The starting design was a 63-residue minibinder with two helices, directed against a Fe2OG dioxygenase domain-containing protein from Pseudomonadota. All structures were modeled rather than measured, so every binding effect described here is a prediction drawn from them.

Target sequence: MQAEVSTNHSNPEGLSLTPEFISTDEEQKLINLVDSSDWLGDLRRRVQHYGWKYDYRSRSIQPSSYLGPLPEWADNLASRLVDHGLVSEKPDQVIVNEYIEGQGISKHVDCPGCFRGTIVTISLNETWSMIFRRRNEKYEMLLPRRSAACMNGSSRYDWTHEIPQRKTEGKQLRGRRISLTFRKVDIS

Starting binder sequence: QEFDFDEYDLDDLVAYVMDRIEDGLLGEDVDGMSAAALYDAAFQLARELLAEYQARKAAEQQQ

In silico complex, binder last:
């Protein structure tokens, strides 16, 4: 377990981390698979959308945003999340994010009206910090490569989360991080 | 120009607005609101601010 940096308070309720959720070989295969697909550059970072395209500008998902079933690699991981008890319903939406040094994502809460249940992010290639904030509370944790981080309950709804724009992680230059974020769409 | 909207992310503006709301600098009463509710409020206000900026820039470009 890597060092925890917590300035004020204890862990967000409903936040969990499963180290080594994927193997080293599987990690490399996943990186190759996502790099063989088209990256979109309409954000400051590169992304890929699977299952459903989330509209960041309107903070919404429409029925017309459906992209079809998840590709095999994503579908297999979604089933594994269910099989390992990390989620109660099989995710049907995946966002692939690429982060390079100096990039991040500002604090936010994933749309409550768009996605239900537990949100899971799997980290590939590099270990980067994520910060959770609630009012004056701050909790920072490393997301190790090959891990699955789950946000449920309070960590999902009552804390913002963010990736700070840093060029280093501790004293080492940040390398390229790929995240696979799994969600269950709920547009009822 | 203070903002370069060609280079800048809506998410950054929403986070900035959320900070102002949480600090009480915009006059909102936020007691009892979840982070999700605060973020949604910040998101709506940020969209309004962005739309106002874009309208003002369009008017300036017509001069």
């Amino acid at each position: 377990m890597q060092a925890e940096v917590s300035t004020n308070h204890s862990n967000p309720e409903g936040l969990s981390l499963t180290p080594e959720f994927i193997s080293t070989d599987e990690e490399q295969k996943l990186i190759n698979l996502v790099d063989s697909s088209d990256w979109l550059g309409d954000l400051r970072r590169r992304v890929q959308h699977y299952g459903w395209k989330y509209d960041y500008r309107s903070r919404s998902i429409q029925p017309s945003s459906y992209l079809g079933p998840l590709p095999e690699w994503a579908d297999n991981l979604a089933s594994r999340l269910v099989d390992h008890g990390l989620v109660s319903e099989k995710p049907d939406q995946v966002i692939v994010n690429e982060y390079i040094e100096g990039q991040g994502i500002s604090k936010h809460v994933d749309c409550p009206g768009c996605f239900r249940g537990t949100i899971v992010t799997i980290s590939l290639n590099e270990t980067w910090s994520m910060i959770f904030r609630r009012r004056n509370e701050k909790y920072e944790m490393l997301l190790p490569r090959r891990s699955a981080a789950c946000m449920n309950g309070s960590s999902r709804y009552d804390w913002t989360h963010e990736i700070p724009q840093r060029k280093t992680e501790g004293k080492q230059l940040r390398g390229r991080r790929i995240s696979l974020t799994f969600r269950k769409v709920d547009i009822s | 120009q203070e903002f370069d909207f060609d280079e800048y992310d809506l998410d950054d503006l929403v986070a900035y607005v959320m900070d102002r709301i949480e600090d009480g600098l915009l006059g909102e009463d936020v007691d009892g609101m979840s982070a999700a509710a605060l973020y949604d409020a910040a998101f709506q206000l940020a969209r309004e601010l962005l739309a106002e900026y874009q309208a003002r820039k369009a008017a300036e470009q017509q001069q």

The binder lay across a site made mostly of loops. Just ahead of helix 1, D9 rested against target R44. Within that helix, D12 formed a salt bridge with target R44 and a hydrogen bond with S106, while D19 and E22 both paired with target K107. Binder L10 lay against target R57, and M18 against target K107 and T160.

On helix 2, A35 sat against target D158 and W159, and A36 made a backbone-to-backbone hydrogen bond with target Y157. Binder Y39 contacted target R59, H108 and V109, D40 formed a salt bridge with target R59, and F43 covered target S58 and R59.

## Variant 1

The combination of M33A, S34V, A35L and F43E was predicted to be strongly deleterious. The variant could not be placed reliably on the target. Loop residues M33 and S34 had made only marginal contact, but leucine added bulk where A35 met target D158 and W159, and glutamate removed the ring covering target S58 and R59. Either change could have disturbed helix 2, although neither was isolated.

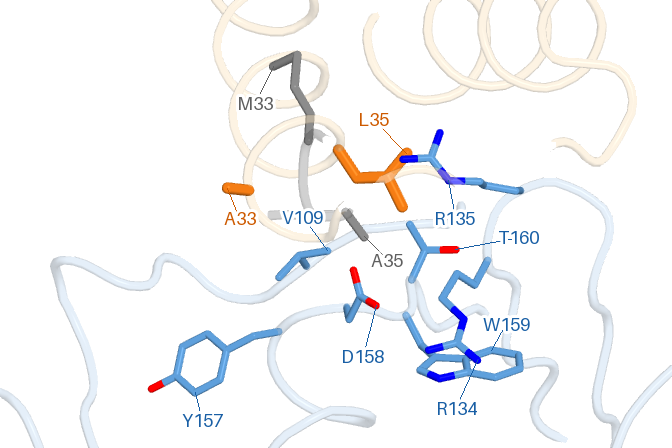
A35L and M33A, overlaid on the parent pose near target R135, D158 and W159, with old side chains gray, new ones orange and target residues blue. The close-ups each come from a single predicted structure, whose polar contacts are dashed; the text goes by what most predictions agree on, which may be fewer bonds.

## Variant 2

Together, E7R, D19E, A36V and Y39W were predicted to be deleterious. R7 made no stable contact, and E19 still touched target K107 but lacked the salt bridge. On helix 2, V36 kept its backbone bond and added contact with target P112 and Y157, while W39 exchanged target H108 for C111 and P112. Elsewhere, binder Y8 and V30 gained contacts with target R44 and R135, respectively, but M18 left target T160 and F43 left target S58. The new contacts apparently did not make up for those lost.

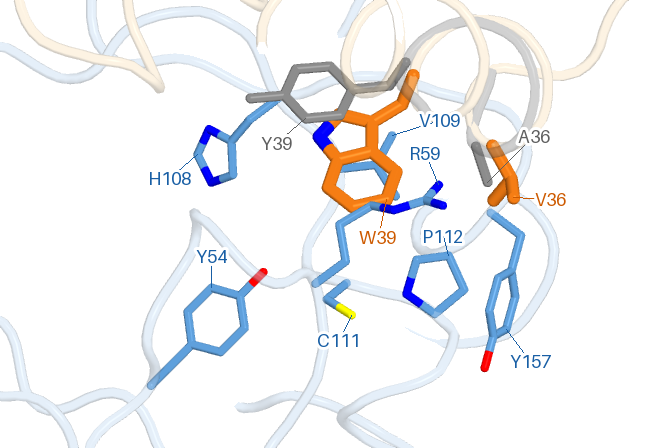
Y39W and A36V beside target R59, H108, V109, P112 and Y157.

## Variant 3

A strongly deleterious effect was predicted for L10K, D19L, E22D and F43M in combination. No dependable binding mode emerged. Lysine brought a positive charge to the position beside target R57, and methionine replaced the ring over target S58 and R59. Of the two acids paired with target K107, one was removed and the other shortened. Poorer charge matching was a plausible cause, but the effects could not be separated.

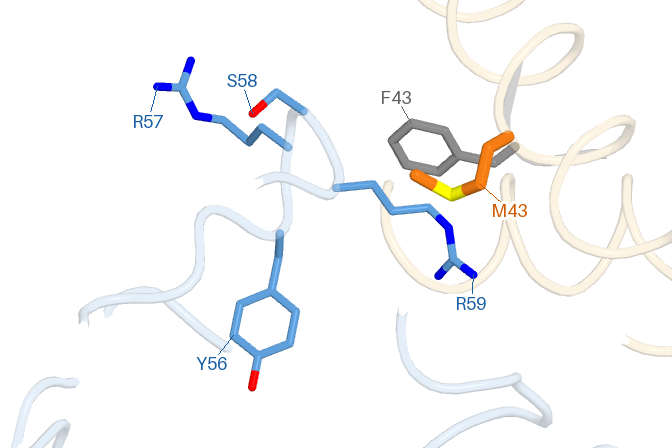
F43M, superimposed on the parent pose, with target Y56, R57, S58 and R59.

## Variant 4

The single replacement D11M was predicted to be beneficial. On helix 1, aspartate had only grazed target I105 and S106, whereas methionine settled against target Y56, I105 and H108. Binder F43 also gained contact with target R57. A flexible, nonpolar side chain probably suited these rings and the isoleucine better than a short carboxylate, which is costly to withdraw from water. This variant became the parent sequence.

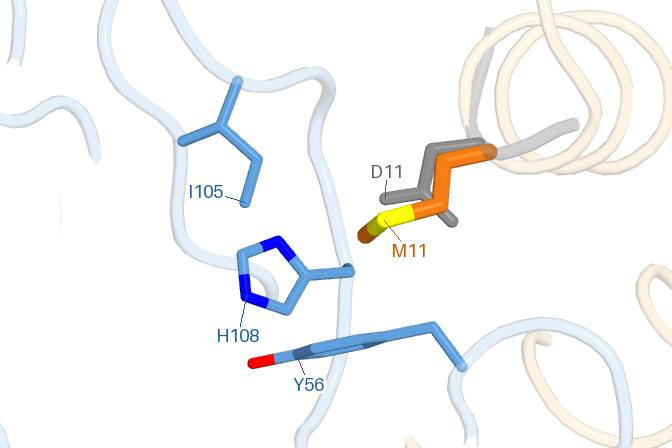
D11M with target Y56, I105 and H108.

## Variant 5

A15Q was predicted to be strongly deleterious. The alanine, on helix 1, had made slight contact with target S106 and K107, and with glutamine the model found no convincing placement for the binder. The likely explanation was lack of room: a residue that touches little can still matter by letting its helix approach the target closely.

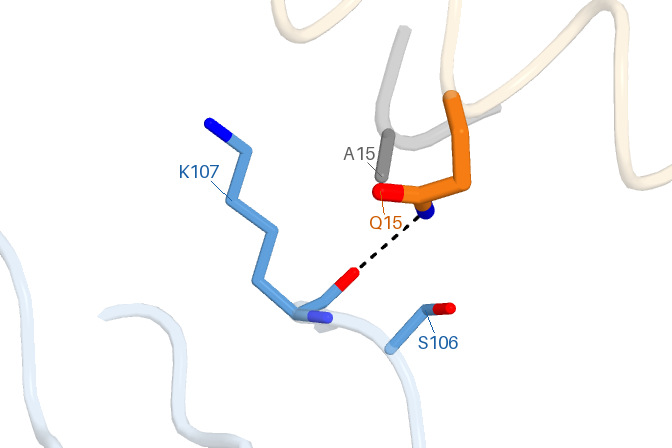
A15Q near target S106 and K107.

## Variant 6

For A35V, the predicted effect was neutral. Valine kept the contacts with target D158 and W159 and also reached R134, but neighboring binder A36 lost its backbone hydrogen bond to target Y157. The branched side chain may have nudged the start of helix 2, offsetting the extra contact. Alanine was retained.

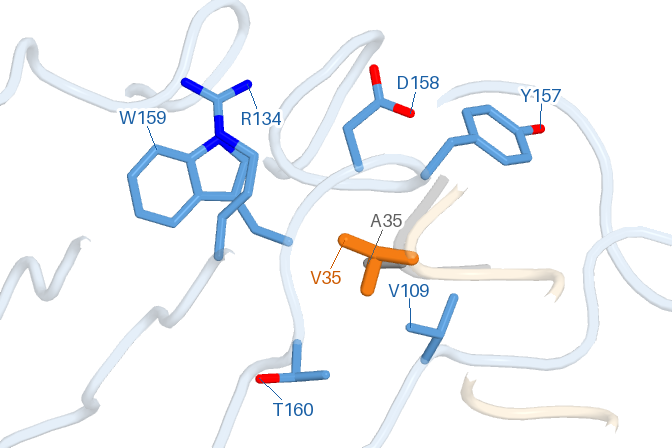
A35V among target R134, Y157, D158 and W159.

## Variant 7

Replacement M18A was predicted to be strongly deleterious. Methionine had extended from helix 1 to target K107 and T160, while alanine only brushed K107. The position appeared to need a side chain large enough to cover the hydrocarbon portions of both target residues.

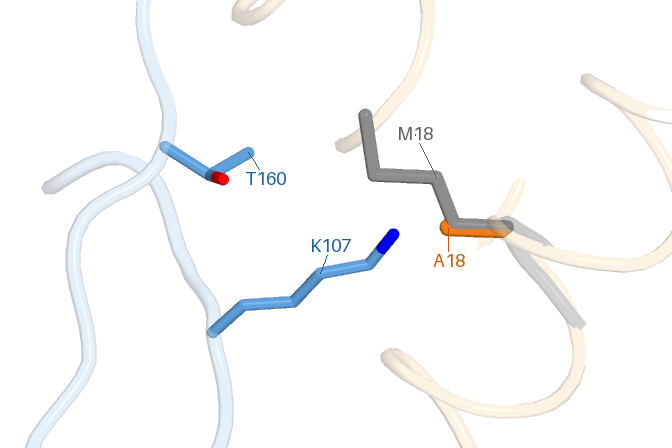
M18A opposite target K107 and T160.

## Variant 8

Q61E was predicted to be neutral. Near the far end of helix 2, neither glutamine nor glutamate made lasting contact with the target, so the added charge presumably had little to act on. The parent sequence was kept.

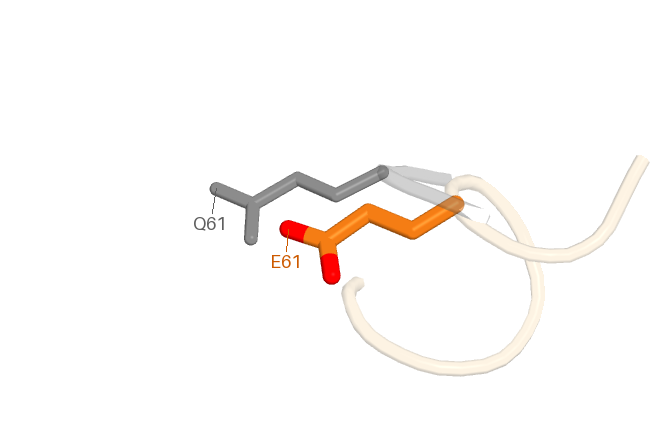
Q61E, with no target residue close enough to be drawn.

## Variant 9

The prediction for S34N was neutral. In the loop before helix 2, serine had lightly touched target Y157 and D158, and asparagine lay against D158 and formed a hydrogen bond with it. An exposed bond of this kind competes with water, which may explain the lack of a net gain. The replacement was not adopted at this step.

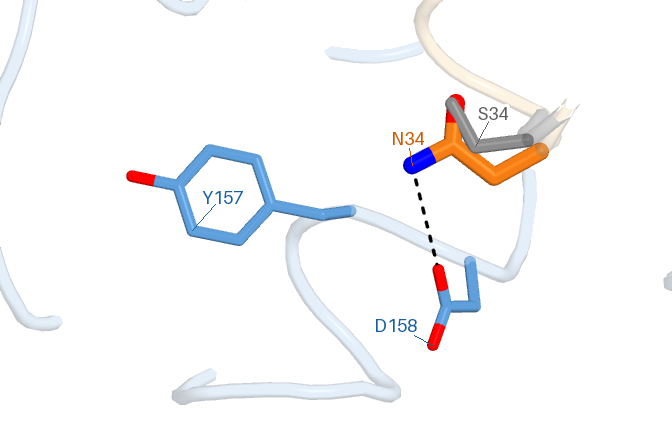
S34N next to target Y157 and D158.

## Variant 10

Introduced together, F5Y, M18Y, S34N and R47K were predicted to be beneficial. Y18 preserved the contacts with target K107 and T160, and N34 again bonded to target D158. Binder E22 gave up its salt bridge with target K107 to lie against R135 and form a hydrogen bond with its backbone. Position 5 stayed out of steady contact, and position 47 remained marginal near target R57.

The broad tyrosine ring at position 18 may have improved the fit, and S34N alone had been neutral, but no single replacement could be credited. All four were carried into the new parent sequence.

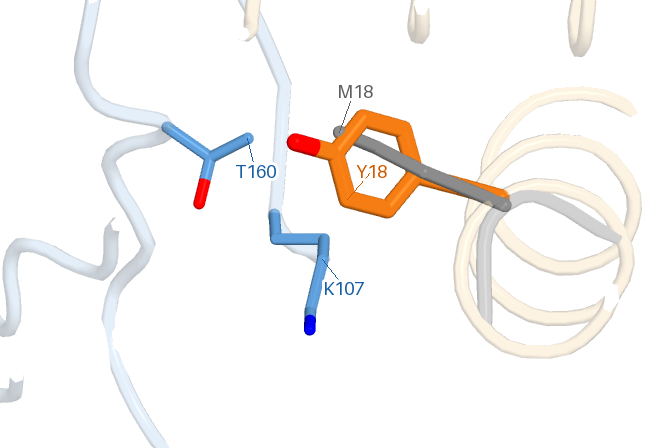
M18Y with target K107 and T160.

## Variant 11

The set Y8F, L10I, E22A and A35G was predicted to be deleterious. F8 stayed at the fringe of target R44, and I10 maintained contact with target R57. However, A22 no longer engaged target R135, and G35 traded side-chain contact with target D158 and W159 for a backbone hydrogen bond to D158. In the binder loop, V30 lost a backbone bond to target R135, and N34 lost its hold on target D158. The two truncations may have loosened this edge of the interface, though neither was tested alone.

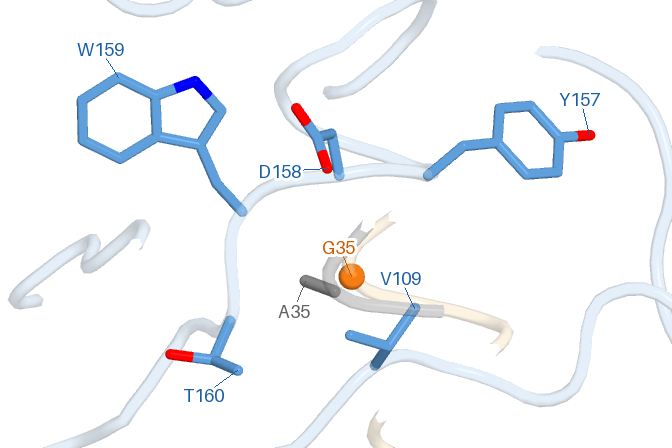
A35G near target Y157, D158 and W159.

## Variant 12

A neutral effect was predicted for Q54E. This helix 2 position had no persistent target contact as either an amide or an acid, consistent with its tolerance of the charge. The parent sequence was unchanged.

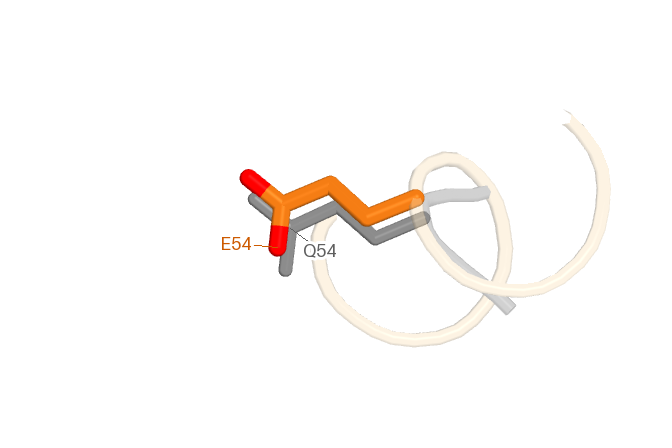
Q54E, with no target residue near enough to appear.

## Variant 13

E52A was predicted to be neutral. Neither residue engaged the target from this part of helix 2, and alanine is readily accommodated in helices, so removing the acid probably cost little. Glutamate was retained.

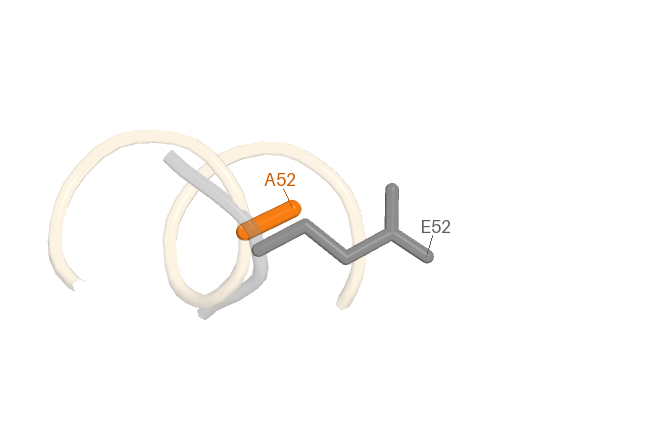
E52A, with no target residue within drawing range.

## Variant 14

In combination, A35Y, L38Y, Y39L and F43W were predicted to be strongly deleterious. The modeled complex had no trustworthy arrangement. Tyrosines replaced the small A35 against target D158 and W159, and L38 at the margin of target R135. Leucine removed the ring contacting target R59, H108 and V109, while tryptophan enlarged the one over target R57, S58 and R59. This extensive reshaping probably spoiled the fit of helix 2, but no individual cause was established.

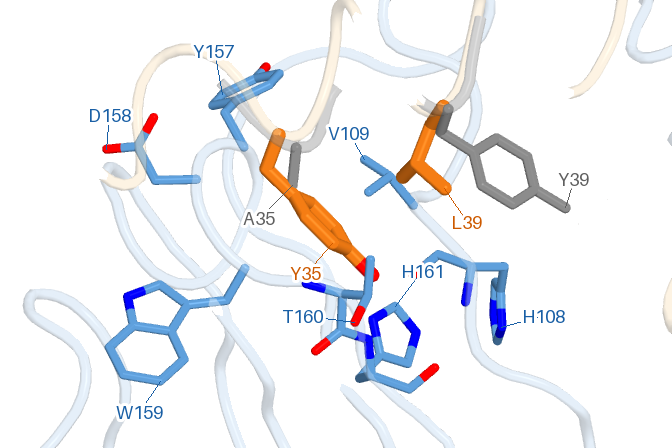
A35Y and Y39L, laid onto the parent pose, with target H108, V109, D158 and W159.

## Variant 15

On its own, Y39Q was predicted to be deleterious. Glutamine stayed against target H108 and V109 and added a hydrogen bond to the V109 backbone, but it lost target R59. Although binder Y8 gained contact with target R44, M11 lost target H108, N34 lay less closely against target D158, and A36 lost its backbone bond to target Y157. The tyrosine ring seemed to seat helix 2 in a way that one new hydrogen bond could not replace.

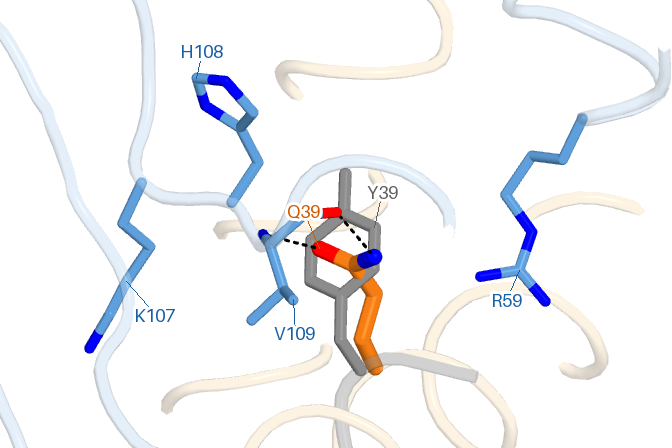
Y39Q with target R59, H108 and V109.

## Final design and target preferences

Variant 10 was the best design overall, carrying F5Y, D11M, M18Y, S34N and R47K. It was predicted to improve on the starting design, and its interface was modeled with confidence.

Final binder sequence: QEFDYDEYDLMDLVAYVYDRIEDGLLGEDVDGMNAAALYDAAFQLAKELLAEYQARKAAEQQQ

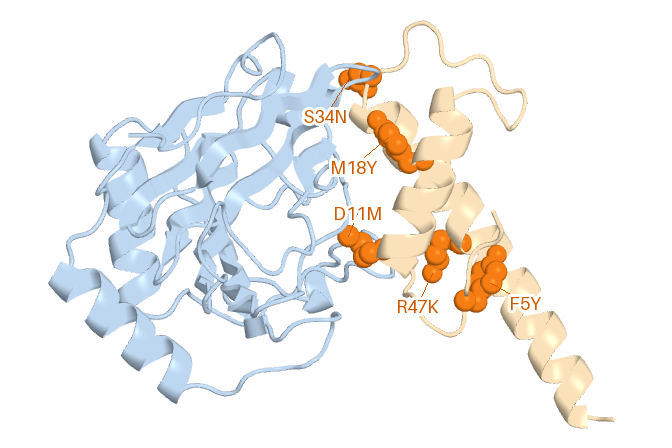
The final complex, with the target pale blue, the binder pale orange and side chains that differ from the start shown as orange spheres.

On helix 1, the predictions favored nonpolar methionine at position 11, against target Y56 and H108, and a large side chain such as methionine or tyrosine at 18, across target K107 and T160. Between them, position 15 favored small alanine over glutamine. On helix 2, they favored tyrosine at 39, spanning target R59, H108 and V109, and alanine or valine at 35, against target D158 and W159. Binder F43 and L10 supplied further nonpolar contact around target R57, although both were varied only in combinations.

Polar contacts completed the modeled interface. Binder acids D12, D19 and D40 paired with target R44, K107 and R59, respectively. Binder E22 and the backbones of V30 and M33 bonded to target R135, N34 to target D158, and the A36 backbone to target Y157. The individual value of most of these contacts was untested.

The predictions argued against enlarging position 15, truncating position 18 or exchanging the ring at 39 for glutamine. Less directly, they disfavored combinations that disrupted the acidic contacts of helix 1 or reshaped several interface residues of helix 2 at once. The replacements tried at positions 52, 54 and 61, away from the interface, offered no predicted gain.